User: The target is a guanylate cyclase domain-containing protein from Deinococcus.

Target sequence: MSISTPTKQFVTVVFMDLVGSTALAQRMTLEQYGEVMSEVLQVGYLRVALFGGRVLQHQGDALVCLFDGNKVESALRLAQECHKRIHEIGAAQRIGAHLQLRIGIATGEVLSLNAGVTLAVYGLPVNMSRRLCSRAEPDVTLVCERTYQGSPPEAVFSEFDGESLKDFANENVYVFHWV

Starting minibinder: NEALKARNERQIAELERMVKEIPMSDKVREFFQDNISALKHKGFDEDDKQTIIQSNLEALRLIEAGNQ

The predicted pose of the binder on its target:
């Protein structure tokens, strides 16, 4: 297997997942699930491209996206737009399902390399974005301290009052509202 | 959990050994050294440590394979 020389990069990672996807899948026929997920993926992929990011990984109902670390605003606008558009999925509306996302955003250094044709990315921002996503309530975007510090001044945040994000480096976490 | 904590401590030591022994550039070595320092000195819970450890082990194994 061909392994490229590792490259260190400064990035913003967006991790988003569909709330309650297992329970939703149990309520649907295979055909309904396929239609819903096709539209969900279109929301994500189109918006990632629109805001200049790239999809790093698609795992079932989760999408992991990468932005240049200096492009925090783009990541925030992606998150804002995806939260809005996920509520408008026609295939879900037809079966009475209300879809919601959770999103985590983290900024920092990663190591990237190609293992054959696959781009592999490793680093604390990847782990942190997943953790933030898992802690977010439905319709919420959580961001790490470094993402907050890189945000444009017009972006609106509040402190996340969950006591226990000292689990992730004793760093403050912020709720992103809008930009 | 004391068992998970002990496992994490052993695996952090394994990471340290691999970072010393596997050929890599100074910048890449520093990346792993910074992650190891974070694992030892930041306030991660033990489940988060395990996730980070596995990520770093996988990256080091790929780099080692690429040196073949």

All structures and effects on binding here are computed predictions, not measurements. What does the binder replacement F31V do?

Model: It greatly reduces predicted binding. In the starting design, F31 in the binder's second helix lies against target K8, V110 and L111. With valine there, the binder cannot be placed reliably on the target, so its new contacts are unknown. Valine is hydrophobic but much smaller, and probably cannot cover the surface that the ring does. The starting design stays the best design so far.

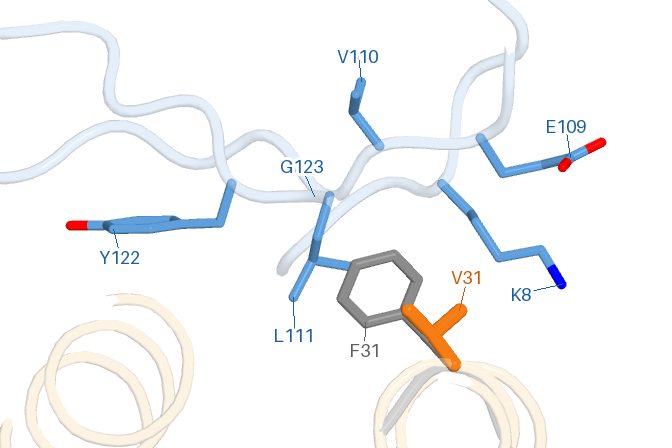
F31V is laid onto the earlier design's pose, with the old side chain gray, the new one orange and target residues, including K8, V110 and L111, blue. Dashes in these pictures mark polar contacts in a single prediction; the text follows the consensus of the predictions, so the two can differ.

User: What about E58F/L62I?

Model: Predicted binding is sharply reduced, and neither replacement is kept. Both positions are in the binder's third helix, where E58 rests against target Y122 and hydrogen-bonds to it, and L62 touches target L113 and Y122. The variant has no dependable bound structure. Phenylalanine cannot make glutamate's hydrogen bond, and isoleucine changes the shape of the hydrophobic surface, so either could contribute.

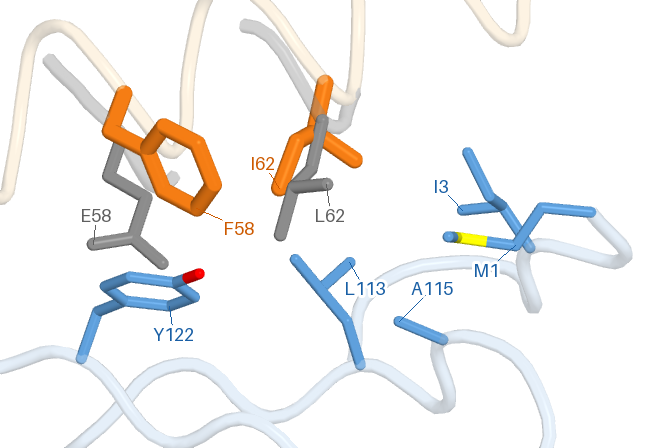
E58F/L62I is shown with target residues including I3, L113 and Y122.

User: How does S55L fare?

Model: Predicted binding is essentially unchanged. S55, in the third helix, only grazes target Y122 and G123, whereas leucine settles against Y122. Elsewhere, binder N35 gains contact with target L124, and binder F31 trades target K8 for G123. These shifts bring no clear net benefit, so serine stays.

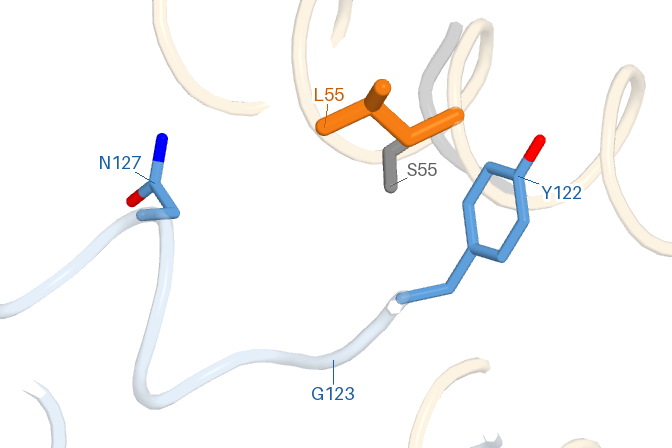
S55L is shown with target Y122, G123 and N127.

User: And S55G/L62R?

Model: This variant leaves predicted binding about the same and is not carried forward. Glycine at binder position 55 hardly reaches target Y122. Arginine at 62 still lies against target L113, and it hydrogen-bonds to Y122 where leucine makes a nonpolar contact. Its long aliphatic stem may stand in for part of the leucine. Binder F31 again exchanges target K8 for G123.

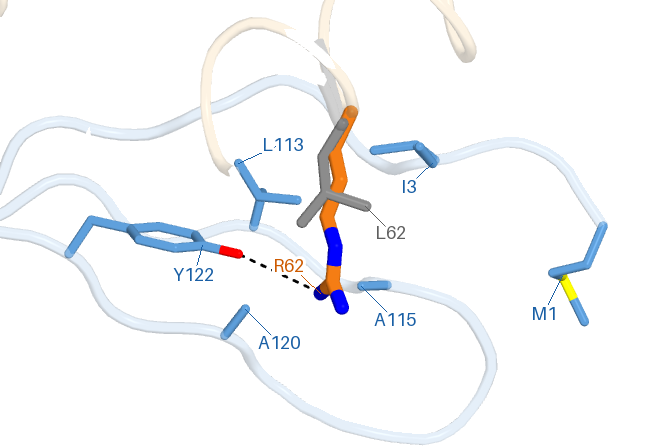
L62R is shown with target residues including L113, A120 and Y122.

User: What does L62I do on its own?

Model: It reduces predicted binding, so leucine stays. Binder L62 contacts target L113 and Y122, but the isoleucine variant gives no trustworthy pose to compare. Leucine and arginine are both unbranched at the beta carbon, next to the backbone, so isoleucine's branch there may fit poorly. The loss is smaller than with E58F/L62I, which suggests that E58F does additional harm in that pair.

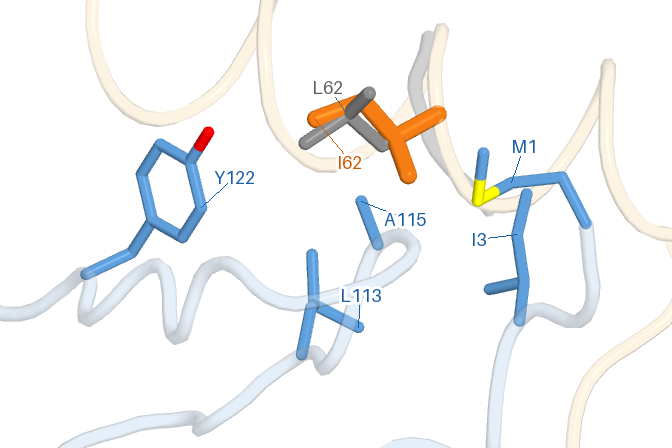
L62I is shown with target residues including L113, A115 and Y122.

User: What happens with R7L/K27S?

Model: Predicted binding is greatly improved, making this the best design so far. Binder position 7, in the first helix, has no lasting contact with the target as either arginine or leucine. Position 27, in the second helix, only brushes target K8 before and after. Binder F31 adds a contact with target G123.

These contacts do not explain so large a gain. Removing a lysine near target K8 may ease charge repulsion, and leucine may stabilize the binder's fold, but neither replacement is tested alone. Both are carried forward.

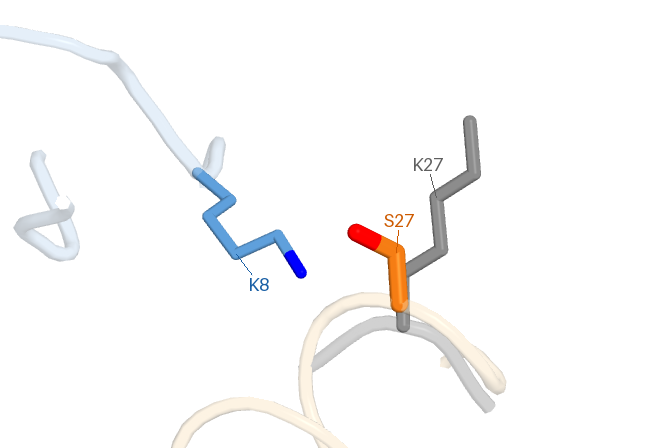
K27S is shown with target K8.

User: What does N35E do on that background?

Model: It improves predicted binding and joins the best design so far. N35, in the second helix, scarcely meets target L124. Glutamate lies against target G123 and L124 and hydrogen-bonds to the L124 backbone. Its extra carbon probably brings the carboxylate within reach of the backbone NH, a natural partner for a hydrogen-bond acceptor.

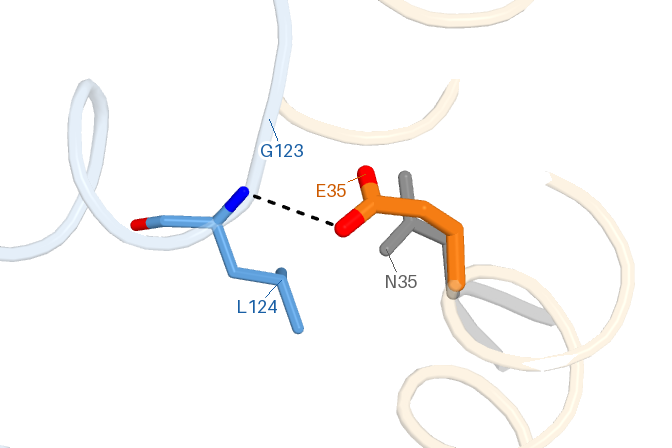
N35E is shown with target G123 and L124.

User: What if that position takes arginine, E35R?

Model: Predicted binding is strongly reduced, so glutamate stays. Arginine still touches target L124 but loses the backbone hydrogen bond and the G123 contact. Binder F31 also loses target G123, and a salt bridge that the best design so far makes between binder E30 and target K8 disappears. Arginine's side chain donates hydrogen bonds, so it likely cannot fill an acceptor's role, and its bulk or charge may disturb its neighbors.

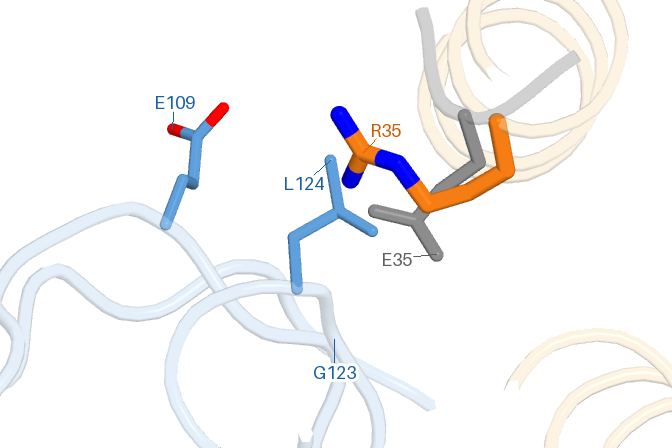
E35R is shown with target E109, G123 and L124.

User: How about F31E/A59L?

Model: The pair greatly reduces predicted binding and is dropped. In the best design so far, binder F31 contacts target K8, V110, L111 and G123, while A59 in the third helix sits against target Y122. No reliable complex emerges for the variant. A charge on the ring's largely nonpolar site is probably costly, and leucine may be too large at 59, but the two effects cannot be separated.

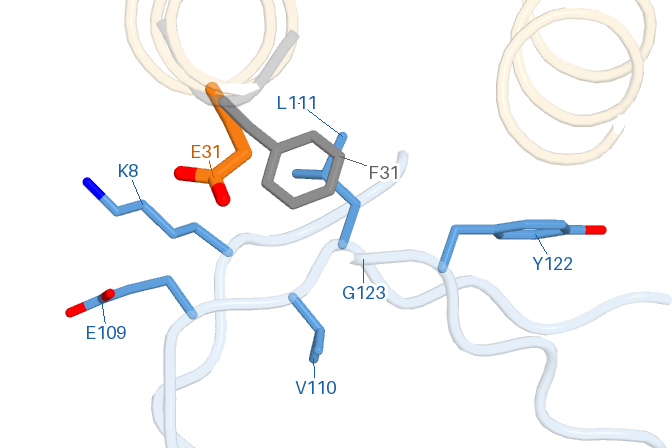
F31E is shown with target residues including K8, V110, L111 and G123.

User: What is the effect of S55I?

Model: Predicted binding is much reduced, and serine is retained. Isoleucine presses against target Y122, which serine only skims, but binder L62 loses its contact with target L113. Leucine at 55 is tolerated, so size alone is an unlikely cause. Beta branching may shift how the third helix sits, although S55L is made on the starting design, so the comparison is imperfect.

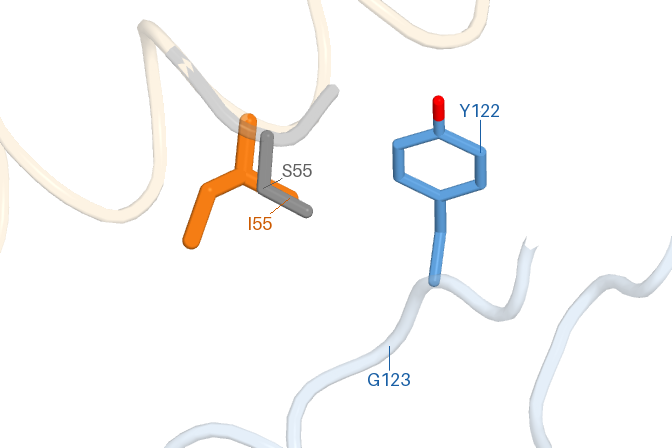
S55I is shown with target Y122 and G123.

User: And F32W/I52V?

Model: There is a large reduction in predicted binding, so neither is kept. Tryptophan at 32, in the second helix, touches target L111 just as phenylalanine does. Valine at 52, in the third, keeps isoleucine's partners, target L124 and N127. The differences lie elsewhere: binder F31 loses target G123 and binder L62 loses target L113, while F44 in a binder loop gains target R131. A bulkier ring or a smaller aliphatic side chain could each change how the helices rest on the target.

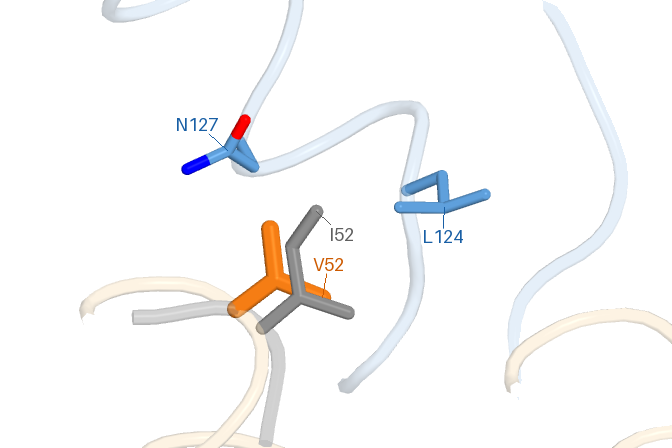
I52V is shown with target L124 and N127.

User: What does A13K/D47E give?

Model: Predicted binding is effectively unchanged. Neither position 13 in the binder's first helix nor 47 in its third has a persistent target contact, before or after, which fits the neutral result. The best design so far stays as it is.

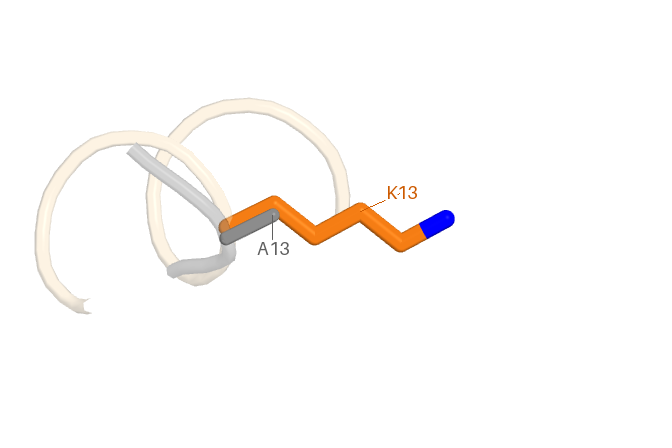
A13K is shown with no target residue near enough to draw.

User: How does E35K compare?

Model: It reduces predicted binding by a wide margin and is set aside. Lysine keeps contact with target L124 but gives up G123 and the backbone hydrogen bond. As with arginine, binder E30 loses its salt bridge to target K8, and binder F31 loses target G123. Taken together, the variants suggest that position 35 needs both reach and an acceptor, with asparagine too short and the positive side chains unable to accept the bond.

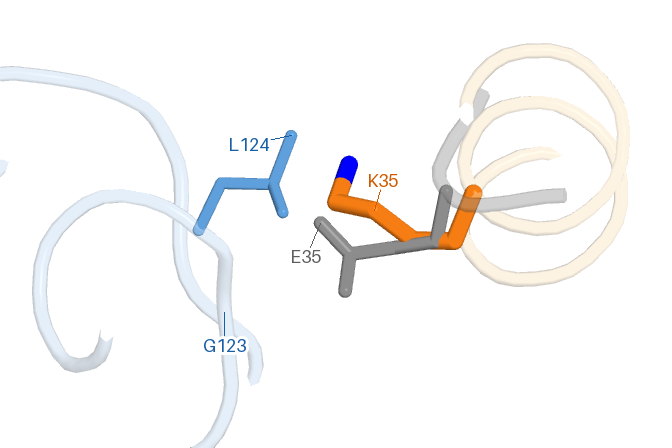
E35K is shown with target G123 and L124.

User: What happens with D48Q/I63V?

Model: Predicted binding is improved, and this variant becomes the best design so far. Both positions are in the third helix. Binder D48 forms a salt bridge with target R131; glutamine gives that up but stays against R131 and hydrogen-bonds to the backbone of target D167. Valine at 63 touches target P6, as isoleucine does. Binder F31 gains target E109, while binder K42 loses target A169. The longer amide's backbone bond is a plausible source of the gain, but no variant isolates it from I63V.

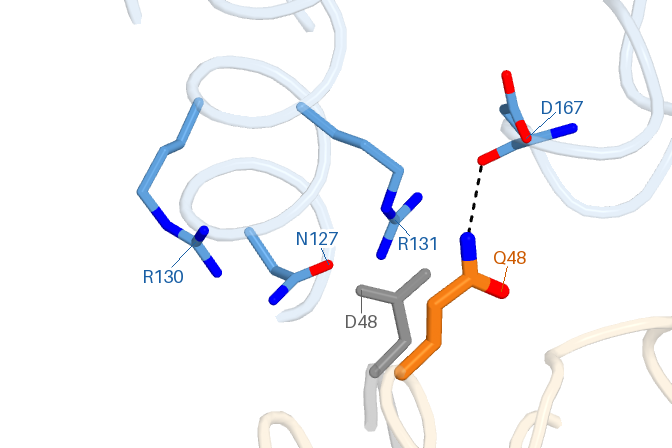
D48Q is shown with target N127, R130, R131 and D167.

User: What about E30A/F32W?

Model: Predicted binding is greatly reduced, and the pair is not adopted. E30, in the binder's second helix, makes a salt bridge to target K8, which the short, uncharged alanine hardly reaches. Tryptophan at 32 keeps the contact with target L111. Losing the charge pair may matter, but F32W also appears in another strongly weakened variant, so the blame is uncertain.

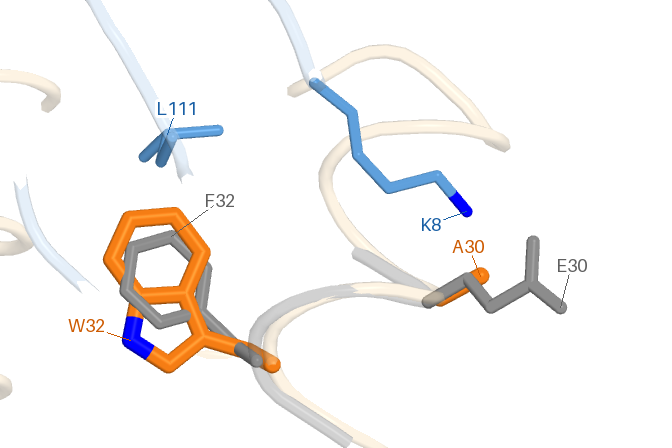
E30A/F32W is shown with target K8 and L111.

User: Which design is best overall, and what does this target want from a binder?

Model: The best design carries R7L/K27S/N35E/D48Q/I63V. Its predicted binding is greatly improved over the start, and its interface is modelled with confidence.

Final sequence: NEALKALNERQIAELERMVKEIPMSDSVREFFQDEISALKHKGFDEDQKQTIIQSNLEALRLVEAGNQ

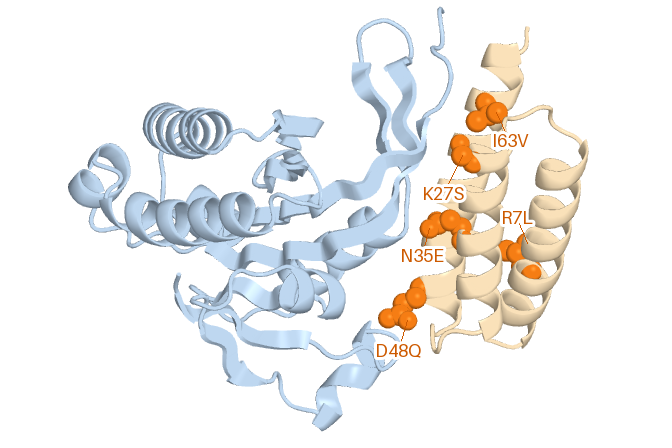
The whole final complex is shown with the target pale blue, the binder pale orange and the side chains that differ from the start as orange spheres.

The predictions favor a hydrophobic patch on the binder's second helix, with V28, F31 and F32 around target L111 and a large ring at 31. Beside it, binder E30 pairs with target K8, and E35 supplies a long acceptor for the backbone of target L124.

On the third helix, they favor hydrogen-bonding E58, small A59 and L62 around target Y122, with aliphatic I52 on target L124 and V63 on target P6. Binder Q48 offers an amide to the backbone of target D167. The benefit of Q48 with V63, like that of L7 with S27, is seen only as a pair.

For predicted binding, the things to avoid are valine at binder position 31, a positive side chain at 35, and isoleucine at 55 or 62. Tryptophan at 32, a charge at 31 and phenylalanine at 58 also look unfavorable, though that evidence comes from combined replacements.